The target is cytochrome c-553 from Helicobacter pylori.

Target sequence: TDVKALAKSCAACHGVKFEKKALGKSKIVNMMSEAEIEKDLMDFKSGANKNPIMSAQAKKLSDEDIKALAKYIPTLK

Starting minibinder: SYANEERLAREIIALGYTVAEAAKIIMKEIGDEDSPEGRELMRPVQDTLANAYKVYGLEVSDRQREMLGEAFRAYLKGDRRRFERILIEVLRNQ

Folding the sequences together gives this model.
């Protein structure tokens, strides 16, 4: 599905199950709730939260992509 | 198949660029790949590039991790062709 493909593009940095700090620096995303993931990705995309790495990634995603990832990632624990 | 191998190579290269672009942003913040701080970033970069292969169920050796570090150094110097060549070599030597 598209969400599994979308997740692969993130997984190099965040881990296959989103269990890792990206480049040793990020939050561990699979410990976050669906709402927290969605909010963080939307904030990166909009520029409400400025992070040059994650904003560049989030801007590639549609709002639907972000909602799908936010629902999917917590299931990977 | 030949088409699946070609697609896998393109996907690994795409993930490699994602990692390298992110790592370069951090490296620019610290200023120099040869500084103590830049050298400390190299292990996380190697590990993260190795993880691009693990996304597709592939493991890399310690030597291949060192090769991936050299790929990132090539990327920092603007040598995209060498960066890609190394990633493909690691893939083909599974």
């Amino acid at each position: 599905t598209d969400v599994k493909a979308l997740a692969k593009s993130c997984a190099a940095c965040h881990g296959v199950k989103f269990e890792k700090k990206a480049l040793g620096k990020s939050k561990i995303v699979n410990m976050m709730s669906e709402a927290e993931i969605e909010k963080d990705l939307m904030d990166f995309k909009s520029g409400a939260n400025k992070n040059p790495i994650m904003s560049a990634q989030a801007k590639k995603l549609s709002d639907e992509d972000i909602k799908a990832l936010a629902k999917y990632i917590p299931t990977l624990k | 198949s030949y088409a699946n191998e070609e697609r896998l190579a393109r996907e690994i290269i795409a993930l490699g660029y994602t990692v390298a672009e992110a790592a370069k942003i951090i490296m620019k913040e610290i200023g120099d790949e040869d500084s103590p701080e830049g050298r400390e970033l190299m292990r996380p970069v190697q590990d993260t590039l190795a993880n691009a292969y693990k996304v597709y169920g592939l493991e890399v050796s310690d030597r291949q991790r060192e090769m991936l570090g050299e790929a990132f150094r090539a990327y920092l110097k603007g040598d995209r062709r060498r960066f890609e060549r190394i990633l493909i070599e690691v893939l083909r030597n599974q």

Every structure and binding outcome here comes from computation rather than measurement.

Trial 1. Binder Leu15 rests against target Ser9, and binder Thr48 against target Cys13 and Leu23. Does Leu15Asp + Thr48Lys confer improved recognition of the target?

Prediction: No, recognition worsens sharply, and no reliable complex emerges. Putting charges at packed positions may be costly, though neither edit can be blamed individually.

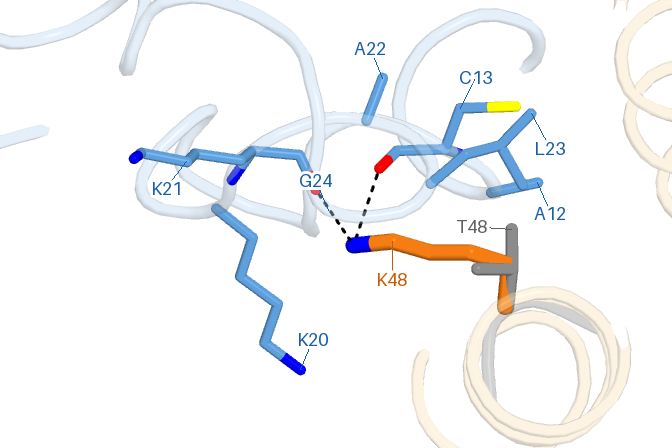
Thr48Lys near target Cys13, Lys20 and Leu23, with the old side chain gray, the new one orange and target residues blue. In every panel, a dashed line is a polar contact in that particular model; the discussion ignores those that don't recur across predictions.

Trial 2. Binder Leu15 meets target Ser9 from helix 1. Would Leu15Ile disrupt binding?

Prediction: No, binding looks undisturbed, and the edit is not kept. Ile15 only grazes target Lys8 and Ala12. Binder Tyr56 loses its packing against target Lys8, and binder Lys54 approaches the like-charged target Lys20, apparently at little net cost.

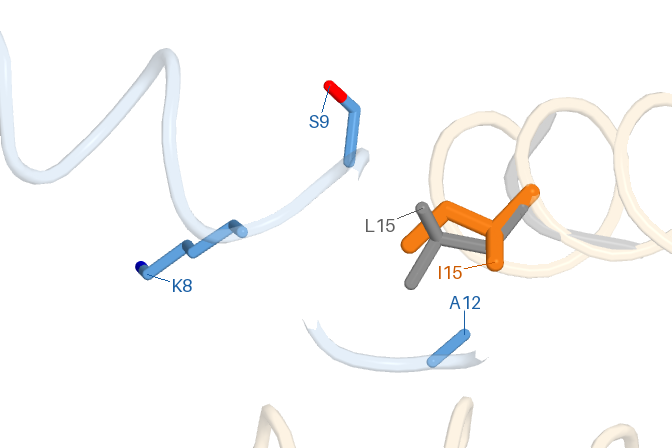
Leu15Ile with target Lys8, Ser9 and Ala12.

Trial 3. Binder Ile26 contacts target Leu23, Lys25 and Ile53. On binder helix 2, Thr48 meets target Cys13 and Leu23, and Val55 meets target Lys8 and Ala11. What happens to affinity when Ile26Trp + Thr48Phe + Val55Leu is introduced?

Prediction: Affinity falls steeply, leaving the binder's placement uncertain. Each edit enlarges an already packed side chain, so crowding is a plausible cause.

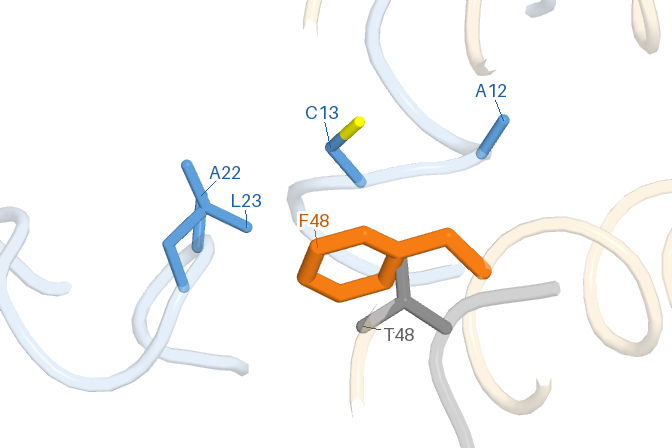
Thr48Phe with target Ala12, Cys13 and Leu23.

Trial 4. Binder Leu15 lies against target Ser9, binder Thr18 brushes target Ser9 and Gln57, and binder Ala52 just reaches target Ala12. Would Leu15Gln + Thr18Ser + Ala52Leu likely compromise the binder's hold?

Prediction: Yes, the hold likely weakens. Gln15 skims target Lys8, Ser9 and Ala12, Ser18 retains only faint contact with target Gln57, and Leu52 presses against target Ala12. That added packing does not rescue the design, and the contacts identify no single culprit.

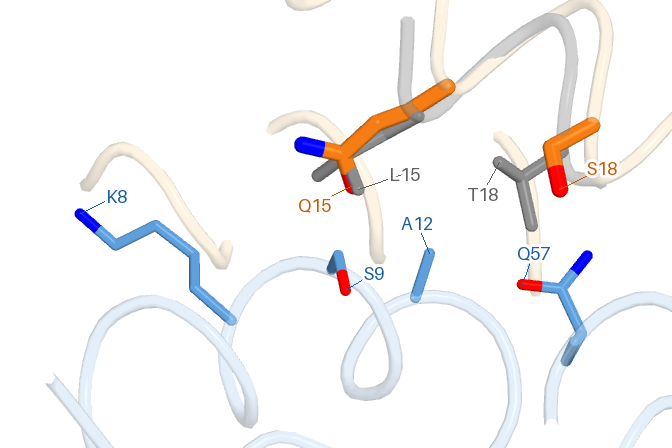
Leu15Gln + Thr18Ser with target Lys8, Ser9, Ala12 and Gln57.

Trial 5. Binder Ile25 covers target Pro52 and Ile53, binder Leu15 meets target Ser9, and binder Thr48 meets target Cys13 and Leu23. Does Leu15Gln + Ile25Leu + Thr48Phe improve recognition?

Prediction: No, recognition becomes far worse, with no dependable binding arrangement. Phe48 also appeared in trial 3, suggesting that a ring is too large here, although it is never tested alone.

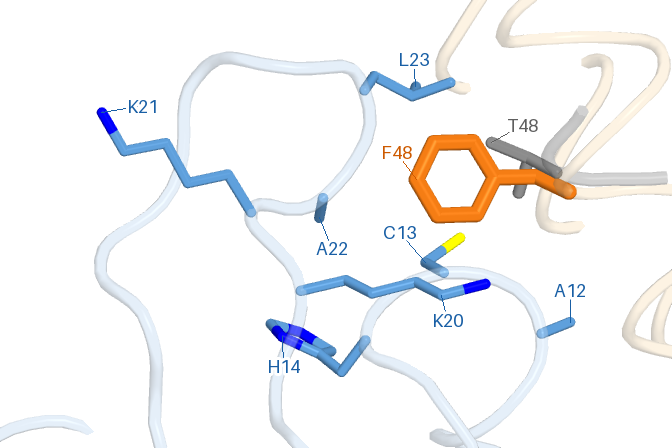
Thr48Phe with target Cys13, His14, Lys20 and Leu23.

Trial 6. Binder Leu15 touches target Ser9, while binder Val55 touches target Lys8 and Ala11. Would Leu15Tyr + Val55Tyr disrupt binding?

Prediction: Yes, binding is severely disrupted, and the new contacts cannot be assigned. There may be too little room for aromatic rings against this target helix.

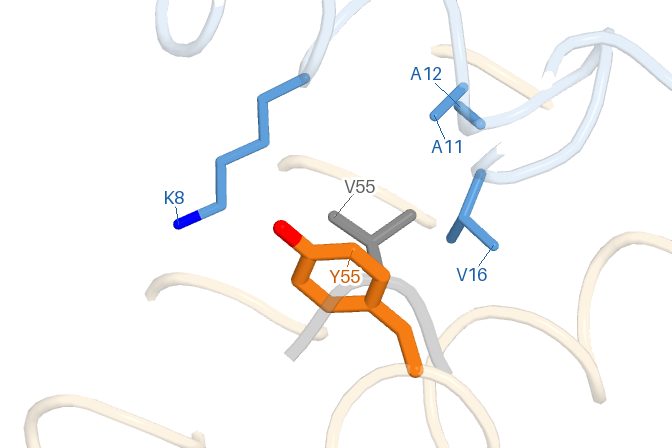
Val55Tyr with target Lys8, Ala11, Ala12 and Val16.

Trial 7. Binder Ala22 sits against target Ile53. Binder Asn51 packs against target Ala12 and hydrogen-bonds to its backbone, while binder Lys54 grazes target Val16. What happens to affinity with Ala22Glu + Asn51Phe + Lys54Ile?

Prediction: Affinity falls greatly, and no convincing complex forms. Glu22 would put a charge against a hydrophobic side chain, and the Phe51 ring cannot replace the amide's hydrogen bond. Either could contribute.

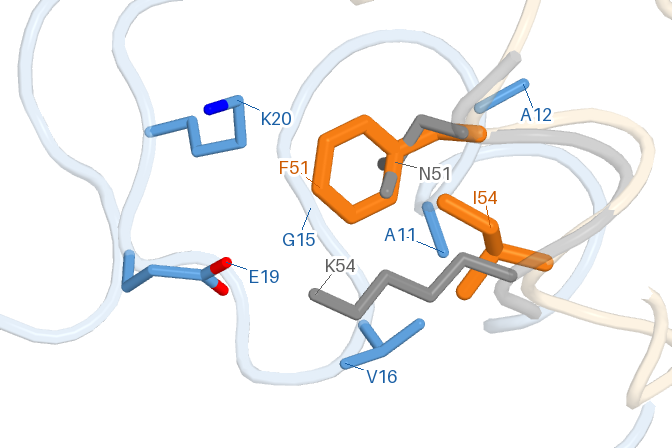
Asn51Phe + Lys54Ile with target Ala12, Gly15, Val16 and Lys20.

Trial 8. The starting design is still the current lead, with its Thr48 against target Cys13 and Leu23. Would Thr48Ser likely compromise its hold?

Prediction: Unlikely; the hold would probably tighten, and this becomes the current lead. Ser48 only lightly touches target Ala12, Cys13 and Leu23, while binder Val19 gains packing against target Cys13. Removing a methyl group while keeping the hydroxyl may let the surrounding surfaces fit more closely.

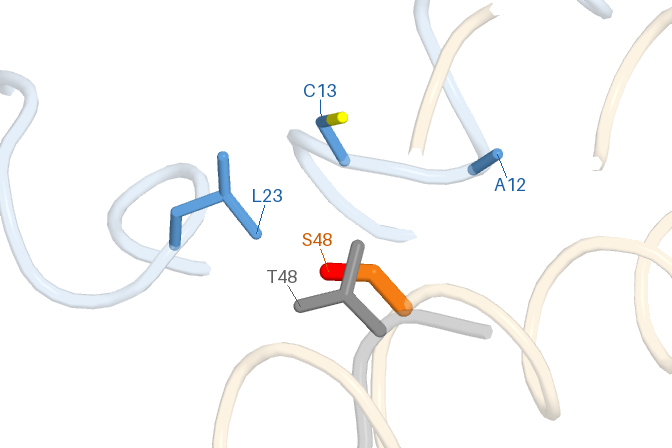
Thr48Ser with target Ala12, Cys13 and Leu23.

Trial 9. In the current lead, Leu15 still contacts target Ser9. Does Leu15Ala confer improved recognition?

Prediction: No; recognition is essentially unaffected, and the edit is set aside. Ala15 just brushes target Ala12. Binder Asn51 gains packing against target Lys20, while binder Ala23 loses it against target Leu23. The leucine therefore seems dispensable.

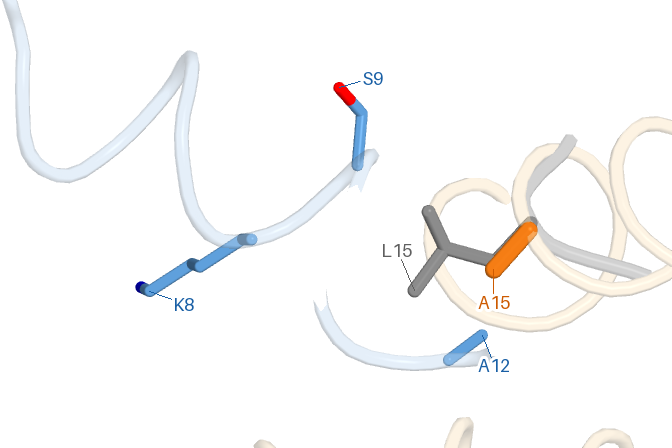
Leu15Ala with target Lys8, Ser9 and Ala12.

Trial 10. Ile25 on binder helix 1 rests on target Pro52 and Ile53, and Pro44 on binder helix 2 rests on target Leu23. Would Ile25Leu + Pro44Glu disrupt binding?

Prediction: No, it slightly enhances binding, and both edits join the current lead. Leu25 touches the same partners more lightly, while Glu44 lies against target Leu23 and Gly24. Replacing proline may steady the helix and extend its reach along the target loop, but the two edits' effects cannot be separated.

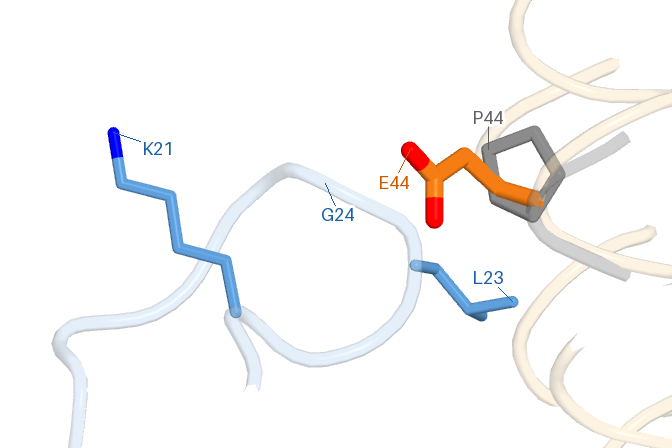
Pro44Glu with target Lys21, Leu23 and Gly24.

Trial 11. Binder Asn4 and Glu21 have no persistent target contact, while binder Lys54 now leans on target Val16. What happens to affinity when Asn4Glu + Glu21Leu + Lys54Arg is introduced?

Prediction: Affinity holds steady, and the current lead stays. Glu4 and Leu21 remain unengaged, and Arg54 keeps the contact with target Val16, probably because arginine offers a similarly long side chain. Binder Ile26 loses its packing against target Ile53.

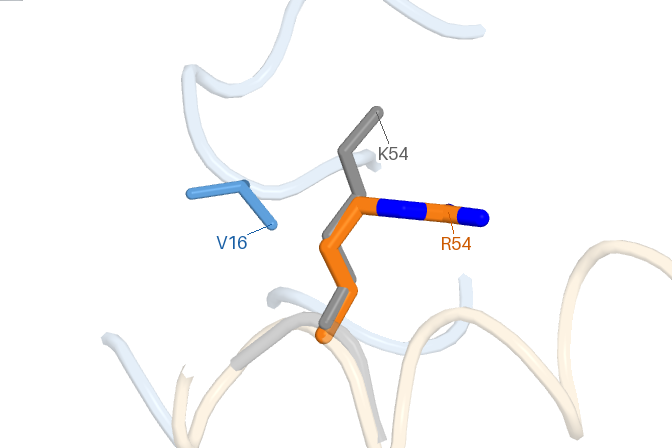
Lys54Arg with target Val16.

Trial 12. Binder Lys54 meets target Val16, binder Val55 meets target Lys8 and Ala11, and Val60, in a binder loop, has no lasting target contact. Would Lys54Arg + Val55Ala + Val60Pro likely compromise the hold?

Prediction: Unlikely; the hold probably stays the same, and the edits are not kept. Arg54 only grazes target Val16, and Ala55 keeps packing against target Lys8 alone. Target Lys20 gains contact with binder Asp47 and a hydrogen bond from binder Ser48, perhaps offsetting those losses.

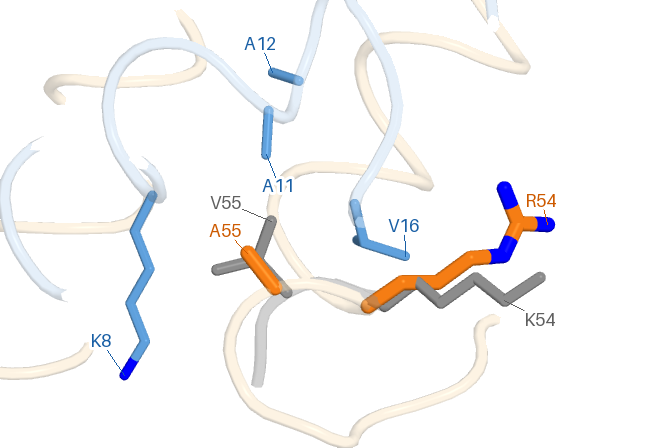
Lys54Arg + Val55Ala with target Lys8, Ala11, Ala12 and Val16.

Trial 13. Binder Leu15 touches target Ser9, binder Gly16 makes no steady contact, and binder Val55 touches target Lys8 and Ala11. Does Leu15Ala + Gly16Ala + Val55Ala improve recognition?

Prediction: Yes, recognition improves, and all three edits enter the current lead. Ala15 skims target Ala12, Ala16 stays unengaged, and Ala55 rests on target Lys8. Binder Val19 and Glu21 gain packing against target Ala12 and Ile53, respectively. Binder Ile26 eases away from target Ile53, and binder Asn51 loses its hydrogen bond to the target backbone. Alanine in place of glycine may stabilize helix 1 while the smaller side chains allow closer seating, but no edit earns sole credit.

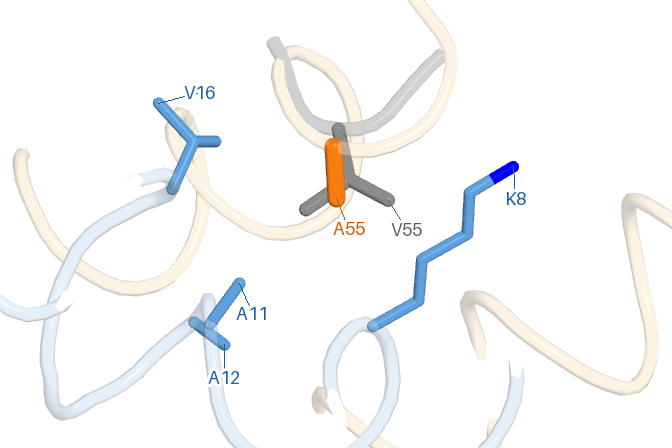
Val55Ala with target Lys8, Ala11, Ala12 and Val16.

Trial 14. Binder Val19 nestles against target Ala12 and Cys13, and binder Ala23 lightly touches target Leu23. Would Val19Tyr + Ala23Leu disrupt binding?

Prediction: Yes, binding is badly disrupted, with no trustworthy placement of the binder. The larger side chains may push helix 1 away from the target.

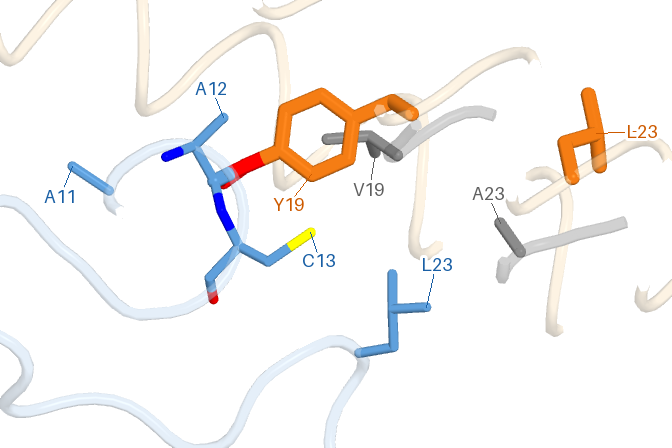
Val19Tyr + Ala23Leu with target Ala11, Ala12, Cys13 and Leu23.

Trial 15. Target Lys20 now forms a salt bridge with binder Asp47 and a hydrogen bond with binder Ser48, while binder Ala52 brushes target Ala12. What happens to affinity with Asp47Tyr + Ser48Lys + Ala52Leu?

Prediction: Affinity falls sharply, and the complex is poorly defined. Likely causes are the loss of both polar partners, a new positive charge beside target Lys20, and added bulk.

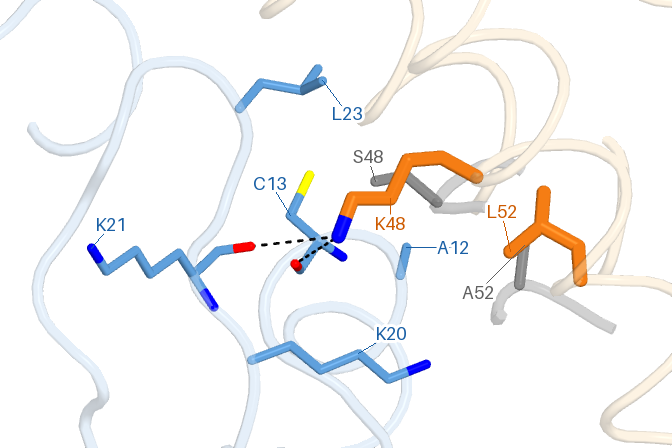
Ser48Lys + Ala52Leu with target Ala12, Cys13, Lys20 and Leu23.

The best design overall comes from trial 13: SYANEERLAREIIAAAYTVAEAAKLIMKEIGDEDSPEGRELMREVQDSLANAYKAYGLEVSDRQREMLGEAFRAYLKGDRRRFERILIEVLRNQ

It carries Leu15Ala + Gly16Ala + Ile25Leu + Pro44Glu + Thr48Ser + Val55Ala and is predicted to bind far better than the start, with moderate confidence in the modelled interface.

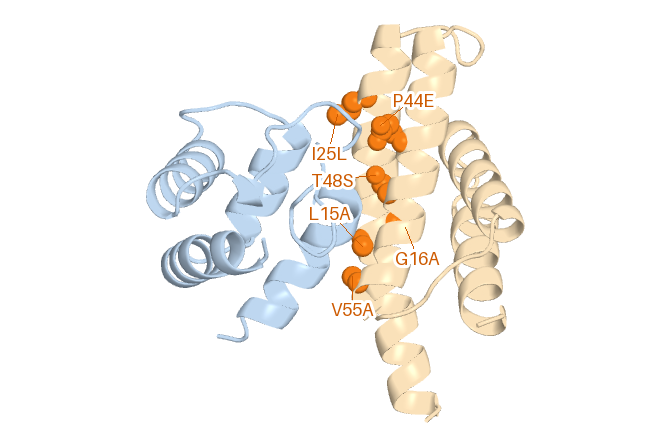
The final complex, with the target pale blue, the binder pale orange and side chains that differ from the start as orange spheres.

The predictions favor two binder helices that sit close to the target. On helix 1, compact hydrophobic side chains provide most of the packing: Val19 against target Ala12 and Cys13, Ala22 against target Ile53, Leu25 against target Pro52 and Ile53, and Ile26 against target Leu23 and Lys25. Binder Glu21 also rests on target Ile53, and binder Thr18 hydrogen-bonds to target Gln57.

On helix 2, they favor acidic Glu44 and Asp47 and a small, polar Ser48 around target Lys20, with serine the only improvement shown in isolation. Binder Asn51 and Lys54 cover target Ala12 and Val16, respectively, while binder Ala55 and Tyr56 meet target Lys8. Alanine suffices at binder positions 15 and 55. Judging from combined edits, the predictions argue against lysine or phenylalanine at binder position 48, acids at 15 or 22, aromatic rings at 15, 19, 26, 47, 51 or 55, and leucine at 23 or 52.